Q: A single tyrosine sits among many acidic side chains on a helical face of tubulin-specific chaperone A from Saccharomycetales. That face is the target site for a 70-residue minibinder.

The target sequence is: MVSTIQIKSNALQRLLKDKKLYKEELREHEDTVADLQGKLKIDESNEELQYTLKNAIKIKDETQRLILNVNGKVREVLQDLKEYVGSHPGESSDAIKKLIIEADKEARL

The starting binder is: SLREAVAELRRAPPSAIPPDESSVAFLIEIFRAASRSGNAVFRKDAMKLVIRRLKALGEDVSELEGEFNQ

Modelled complex:
């Protein structure tokens, strides 16, 4: 049987994990865009390269929007968890307190 | 299409993927299909995405990582 505080905590942890993975993907997409831009400077009229770069930029921009969306969900679930902890202080553990601190830091980014 | 499947996988929250055998099999299928693509940028991006999603499910990806890095 999973408690209410554990349900809320698990939801927050999943969102933080999702955000972490999207941020790793964003770094890769940024690297891909930079690499393609460098290649295009040497071969400016390469239409295949131009098309590939446009797609890479679209994917990078989409990943940025996914990060913004998931961060909004982090803020929402974090606030919900904080309110629950405030009204049920005996249920809070050190792990929950550490999670809230981590999520507060992440939500500001 | 493979490109559509990859795009949908990219947009899906990693935590929403069920940790079951059919999801793992589907991800591996995408990896293998992507490895056959002639477009190097798409191929590498799609293969790496699948590896990340499999890692998120707790799967051992060492074989796939070996293939990707070759």
């Amino acid at each position: 049987m999973v408690s209410t505080i554990q349900i809320k905590s698990n939801a927050l942890q999943r969102l933080l994990k999702d955000k972490k993975l999207y941020k790793e993907e964003l770094r890769e997409h940024e690297d891909t865009v930079a690499d393609l831009q460098g290649k295009l400077k040497i071969d400016e009229s390469n239409e295949e390269l131009q098309y590939t770069l446009k797609n890479a930029i679209k994917i990078k921009d989409e990943t940025q929007r996914l990060i913004l969306n998931v961060n909004g969900k982090v803020r929402e679930v974090l606030q919900d968890l904080k309110e629950y902890v405030g009204s049920h202080p005996g249920e809070s553990s050190d792990a929950i307190k550490k999670l809230i601190i981590e999520a507060d830091k992440e939500a500001r980014l | 299409s493979l490109r559509e499947a990859v795009a949908e996988l990219r947009r899906a929250p990693p935590s929403a993927i069920p940790p079951d055998e059919s999801s793992v099999a589907f991800l591996i299928e995408i990896f293998r299909a992507a490895s056959r693509s002639g477009n190097a940028v798409f191929r590498k991006d799609a293969m790496k995405l699948v590896i990340r999603r499999l890692k998120a499910l707790g799967e051992d990806v060492s074989e796939l990582e070996g293939e990707f890095n070759q």

How do the two meet?

A: Binder P14, in a loop, rests against that tyrosine, target Y22. Helix 1 brings binder R10 and R11 to target I59 and E62, while helix 3 presents binder K48, R52 and R53 to target E25 and E28. Every structure here, and every call on whether binding rises, falls or holds, is computed rather than measured. Each trial is compared with the working design, the best one so far.

Q: Judge K48M+R52G: does binding to the target drop?

A: Yes, predicted binding drops sharply. Both helix 3 residues form salt bridges with target E28, and binder R52 also lies against target E25. The variant has no reliable placement on the target. Removing two positive charges opposite an acidic patch is a plausible cause, though glycine may also loosen the helix.

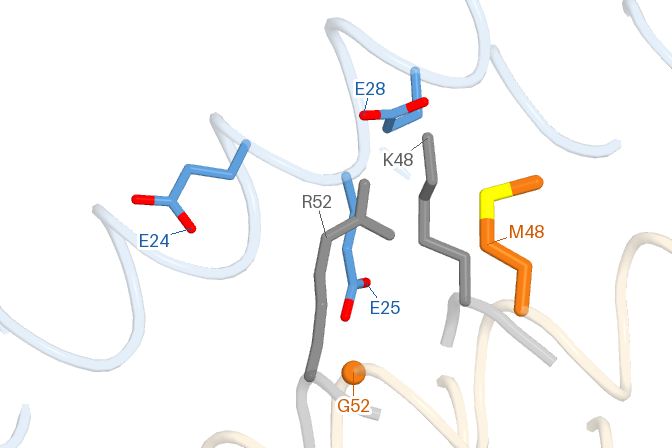
K48M+R52G near target E24, E25 and E28, with old side chains in gray, new ones in orange and target residues in blue. Each close-up shows one of several predicted models, with close polar atoms joined by dashes; the text counts only contacts that most of the models share.

Q: Should S15G be considered a downgrade from the working design?

A: Yes, a predicted downgrade. In the binder's loop, S15 leans on target R14 and hydrogen-bonds to target D18 through both backbone and side chain. Glycine makes backbone hydrogen bonds to both residues, but these apparently fail to make up for the serine's hydroxyl and packing.

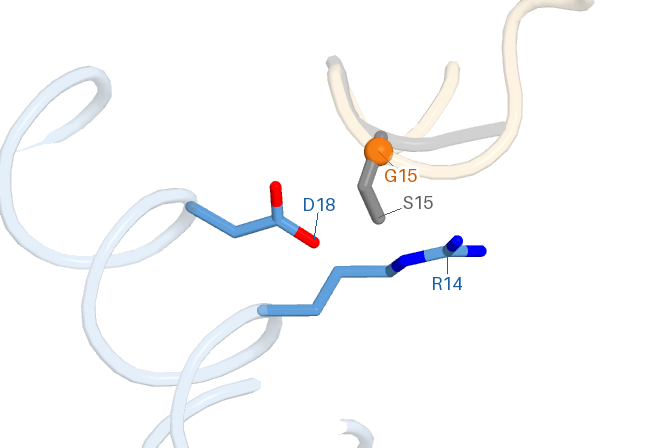
S15G with target R14 and D18.

Q: Is L49N likely to gain or lose affinity?

A: It is predicted to lose a great deal. Binder L49, on helix 3, only grazes target E25, and asparagine does the same. Binder R52 even picks up contact with target L21 and a salt bridge to target E25, so the contacts don't explain this loss.

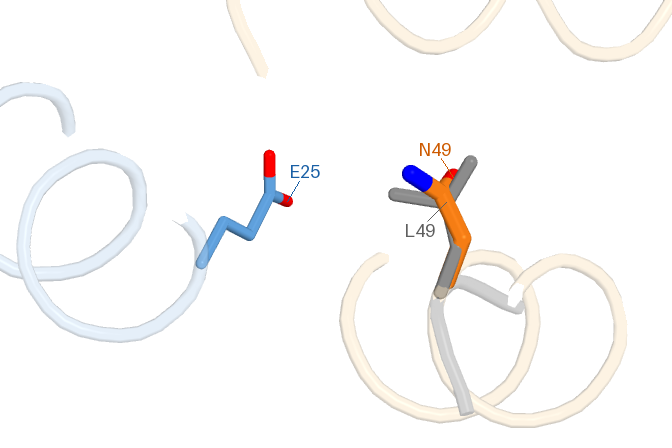
L49N beside target E25.

Q: What's the binding verdict on L49E+A56E?

A: Unfavorable: much weaker predicted binding. On helix 3, binder L49 brushes target E25, and binder A56 has a backbone hydrogen bond to target K17. With two glutamates, no dependable complex emerges. Added negative charge may be repelled by this acidic face, but neither mutation can be singled out.

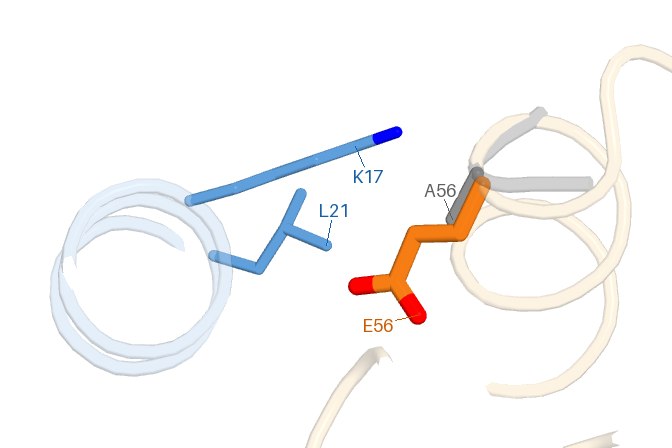
A56E, overlaid on the earlier design's pose, with target K17 and L21.

Q: Is P13V+V41S bad news for binding?

A: Yes, very bad news in the prediction. Binder P13 sits in the loop, lightly touching target D18 and Y22, while binder V41 on helix 3 nestles against target T52. The variant's position is uncertain. Losing proline may relax the loop, and serine offers less nonpolar surface than valine, so either could contribute.

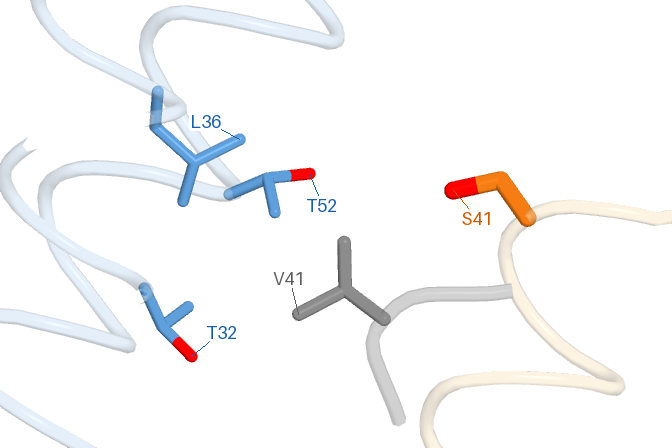
V41S, overlaid on the earlier design's pose, with target T32, L36 and T52.

Q: Quick check on L49Y: gain, loss, or wash?

A: A large predicted loss. The leucine makes only glancing contact with target E25, yet tyrosine leaves the binder without a convincing fit. Since both a small amide and a large ring fare badly here, leucine may support the binder's own structure, though the contacts cannot show that.

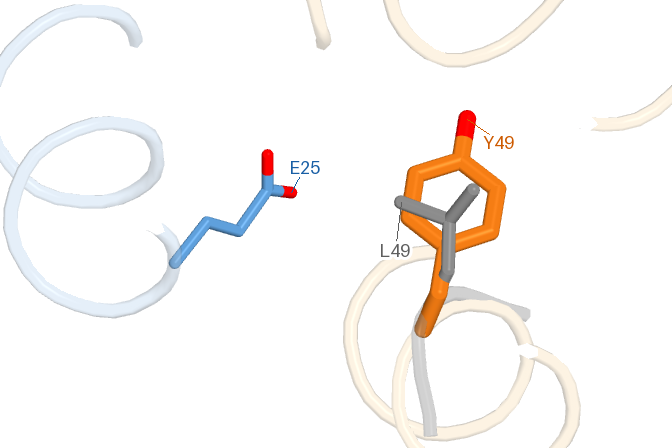
L49Y beside target E25.

Q: Does binding drop with V41L+K48Y?

A: Yes, it is predicted to drop steeply. These helix 3 mutations replace the valine against target T52 and the lysine paired with target E28, and no clear binding arrangement results. Tyrosine cannot supply the lysine's charge, and leucine may fit poorly where valine sits.

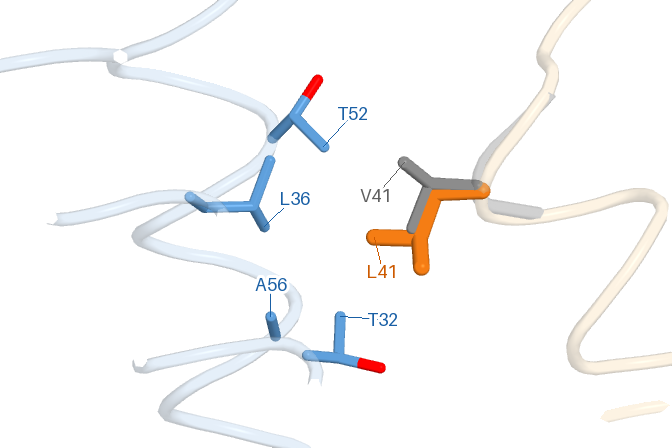
V41L, overlaid on the earlier design's pose, with target residues T32, L36, T52 and A56.

Q: Does A12I count as a downgrade?

A: No, a predicted upgrade, and A12I enters the working design. Binder A12, in the loop, has a backbone hydrogen bond to target Y22. Isoleucine only skims that tyrosine, and binder R11 loses its backbone bond to it too. The contacts don't account for the gain; perhaps the branched side chain favors a useful loop shape.

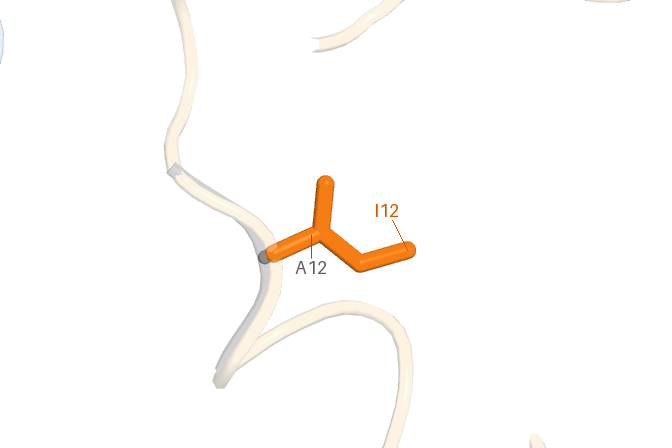
A12I, with no target residue close enough to be drawn.

Q: Would R10Y+R52Y gain or lose affinity?

A: It is expected to lose heavily. Binder R10 on helix 1 lies along target I59, and binder R52 on helix 3 contacts target E25 and pairs with target E28. The double tyrosine variant cannot be placed with confidence. Rigid, neutral rings probably substitute poorly for flexible, positive side chains on this surface.

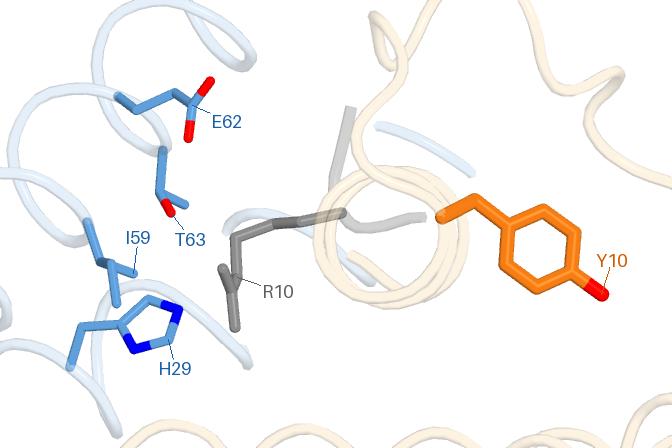
R10Y, overlaid on the earlier design's pose, with target H29, I59, E62 and T63.

Q: What's the verdict on V41A+K48Y?

A: Unfavorable: far weaker modelled binding, with no settled placement. Alanine shortens the binder side chain that meets target T52, and tyrosine removes the charge facing target E28. Both larger and smaller residues at binder position 41 fare badly alongside K48Y, so that shared mutation could explain both results.

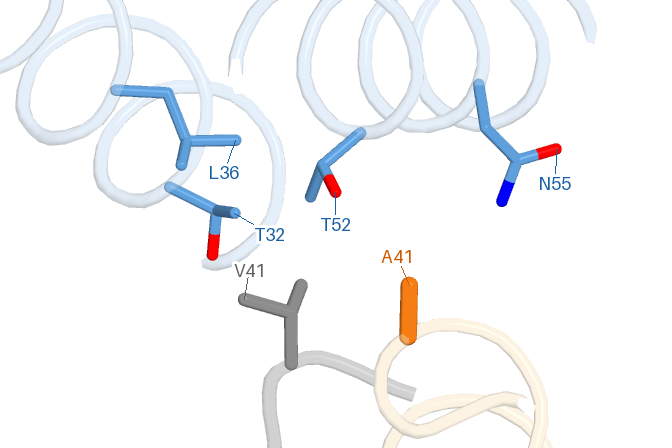
V41A with target T32, L36, T52 and N55.

Q: Is P14R+S37T bad news?

A: Yes, predicted binding is far worse. Binder P14 fits against target D18, L21 and Y22, whereas binder S37, also a loop residue, has no lasting target contact. The variant yields no trustworthy complex. Losing the proline is the likelier cause, although this pair does not isolate it.

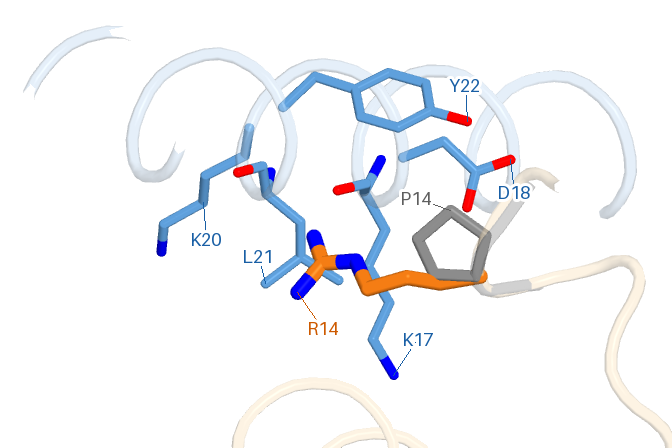
P14R, overlaid on the earlier design's pose, with target K17, D18, L21 and Y22.

Q: And P14N: gain, loss, or wash?

A: A large computed loss. Replacing this proline alone is enough to leave the binder's position unresolved. Its compact, nonpolar ring probably suits target L21 and Y22 while stiffening the loop, and neither asparagine nor arginine offers that combination.

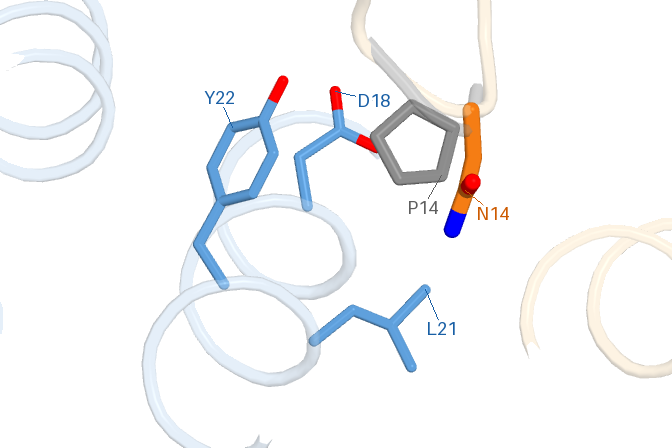
P14N, overlaid on the earlier design's pose, with target D18, L21 and Y22.

Q: Judge K48R+A56N: does binding drop?

A: No, predicted binding climbs, and both helix 3 mutations join the working design. Binder R48 keeps the lysine's packing and salt bridge with target E28. Binder A56 by now scarcely reaches target K17 and L21, whereas asparagine hydrogen-bonds to the lysine and rests against the leucine. The longer, polar side chain plausibly helps, but the gain belongs to the pair.

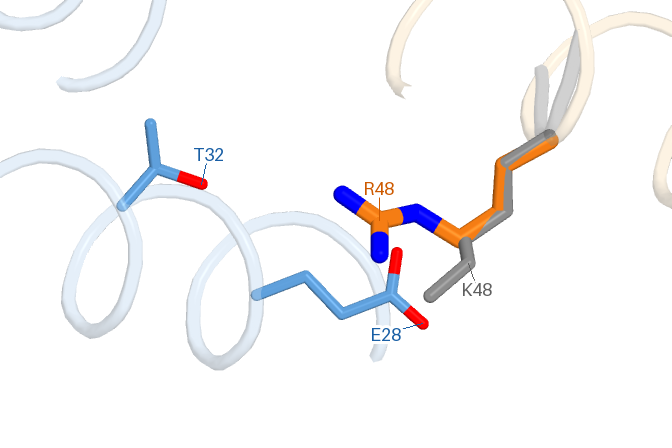
K48R with target E28 and T32.

Q: Is D45Q+F68L a downgrade from that design?

A: No, a computed upgrade, and both mutations are carried forward. Binder D45 on helix 3 has no steady partner on the target, while glutamine lightly touches target H29, T32 and I59. Binder position 68, on helix 4, makes no consistent contact either way, and binder R48 loses its packing and salt bridge with target E28. The contacts offer little explanation, though removing a negative charge near an acidic surface may help.

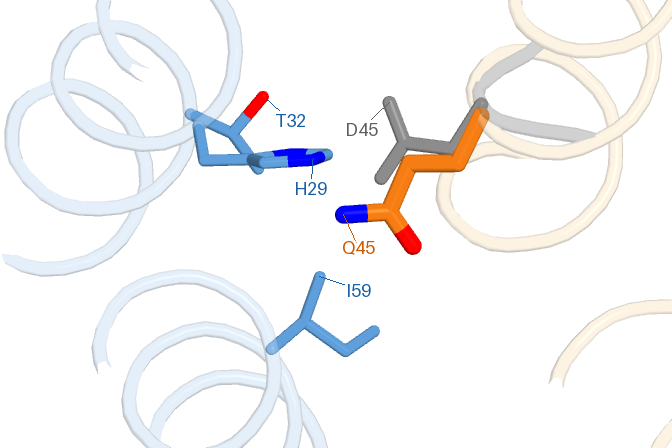
D45Q with target H29, T32 and I59.

Q: Is R10L+R48E likely to gain or lose affinity?

A: The prediction is a severe loss. Binder R10 rests on target I59, and binder R48 now only brushes target E28. The variant finds no dependable fit. Leucine removes one positive charge and glutamate reverses another, so weaker attraction and new repulsion near target E28 are both reasonable suspects.

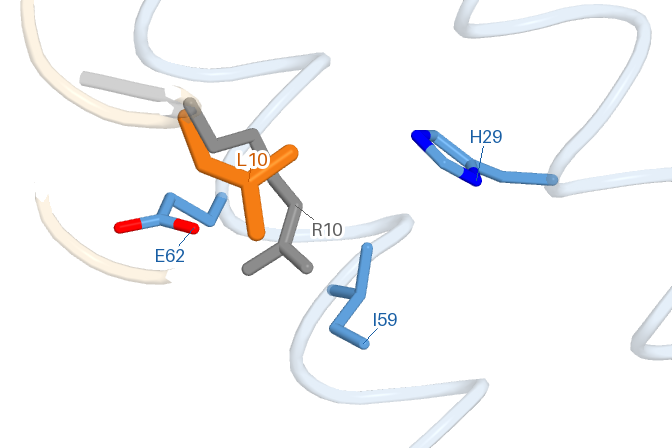
R10L, overlaid on the earlier design's pose, with target H29, I59 and E62.

Q: What's the binding verdict on P14R+V41S?

A: Unfavorable: predicted binding is much weaker, and where the binder sits is unclear. It gives up the proline against target D18, L21 and Y22, along with the valine against target T52. Given the P14N result, losing proline may be sufficient, which leaves the serine's effect unknown.

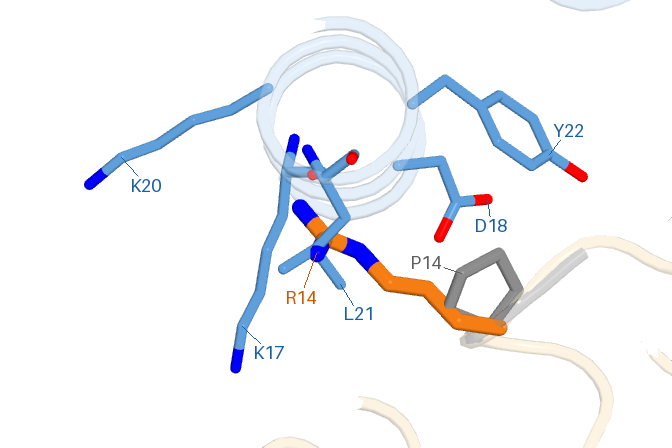
P14R, overlaid on the earlier design's pose, near target D18, K20, L21 and Y22.

Q: Is L49R+N56Y bad news for binding?

A: No, it is predicted to be neither good nor bad, and the working design stays unchanged. Where leucine grazes target E25, binder R49 forms a salt bridge and also hydrogen-bonds to target H29. Binder Y56 lies against target K17 but lacks the asparagine's hydrogen bond to it and contact with target L21. Elsewhere, binder Q45 gains a hydrogen bond to target H29, and binder R48 regains its salt bridge with target E28. Gains and losses may cancel, with arginine's charge perhaps making it a more acceptable replacement for the leucine than the others.

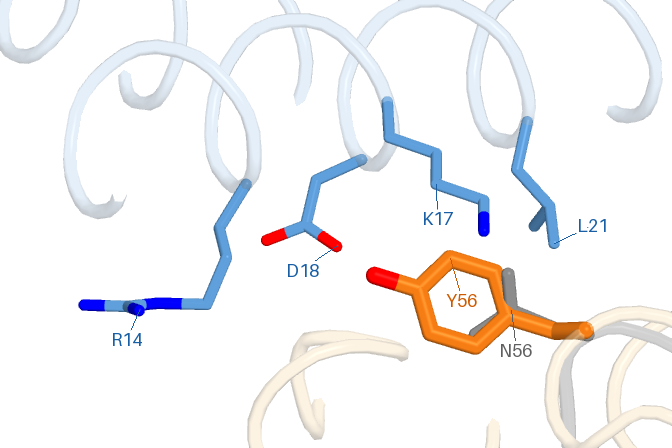
N56Y with target R14, K17, D18 and L21.

Q: Quick check on R10M+R52A: gain, loss, or wash?

A: A large predicted loss. Binder R10 contacts target I59, and binder R52 now bridges to both target E24 and E28 while lying against target E25. No reliable arrangement survives the mutations. Methionine might preserve some nonpolar contact, but alanine cannot reproduce those salt bridges, which is a likely part of the cost.

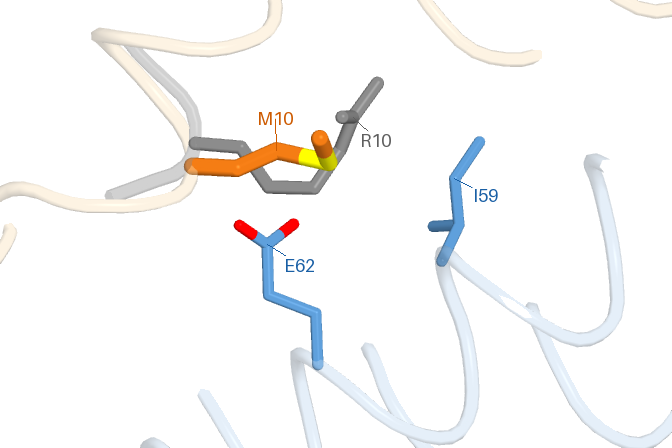
R10M, overlaid on the earlier design's pose, with target I59 and E62.

Q: Judge R10E+R11M: does binding drop?

A: Yes, modelled binding drops a long way. On helix 1, binder E10 trades the arginine's contact with target I59 for hydrogen bonds to target H29 and T63 and a backbone bond to target Y22, but sits close to the like charge of target E25. Binder M11 loses the arginine's packing and salt bridge with target E62, merely skimming target Y22 and L66. Binder I12 gains a backbone bond to target Y22. The poorer charge match seems to outweigh the added hydrogen bonds.

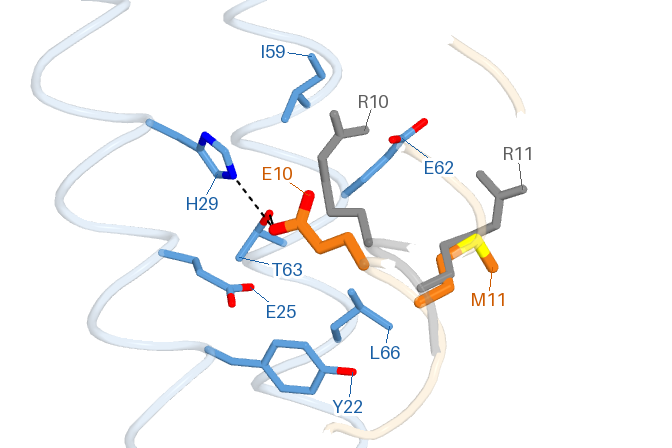
R10E+R11M with target Y22, E25, H29, I59, E62, T63 and L66.

Q: Which design comes out best overall?

A: The one carrying A12I+D45Q+K48R+A56N+F68L. It is predicted to bind far better than the starting binder, and its interface is modelled with confidence.

Its sequence is: SLREAVAELRRIPPSAIPPDESSVAFLIEIFRAASRSGNAVFRKQAMRLVIRRLKNLGEDVSELEGELNQ

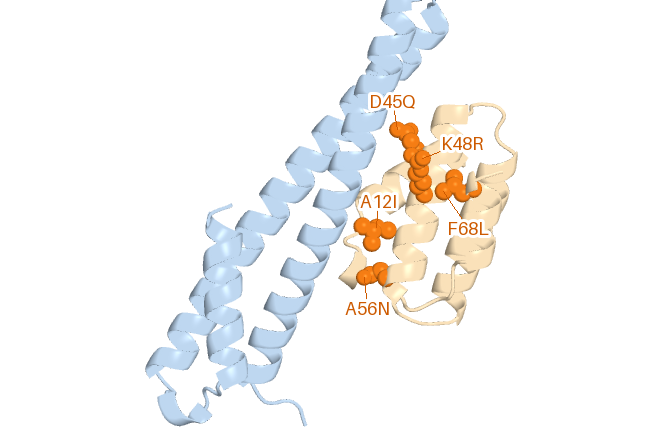
The whole final complex, with the target in pale blue, the binder in pale orange and side chains that differ from the start as orange spheres.

Q: What does this target want from a binder?

A: The predictions favor positive side chains facing its glutamates: binder R52 at target E24 and E28, binder R53 at target E25, and binder R11 at target E62. Binder R10 and V41 supply packing against target I59 and T52. Their individual importance is inferred, since R53 is never mutated and the others change only in pairs.

The clearest evidence concerns the loop, where the predictions favor proline at binder position 14 against target L21 and Y22, and serine at 15 for hydrogen bonding to target D18. Isoleucine at binder position 12 also helps, for no evident reason in the contacts. The other favored mutations come as pairs: K48R+A56N, which puts an amide beside target K17 and L21, and D45Q+F68L, which removes an acidic side chain.

They disfavor replacing binder P14, trimming binder S15 to glycine, or exchanging binder L49 for asparagine or tyrosine, despite its slight contact. They also disfavor variants that strip positive charge from the binding face or add glutamates to it, even when new hydrogen bonds appear.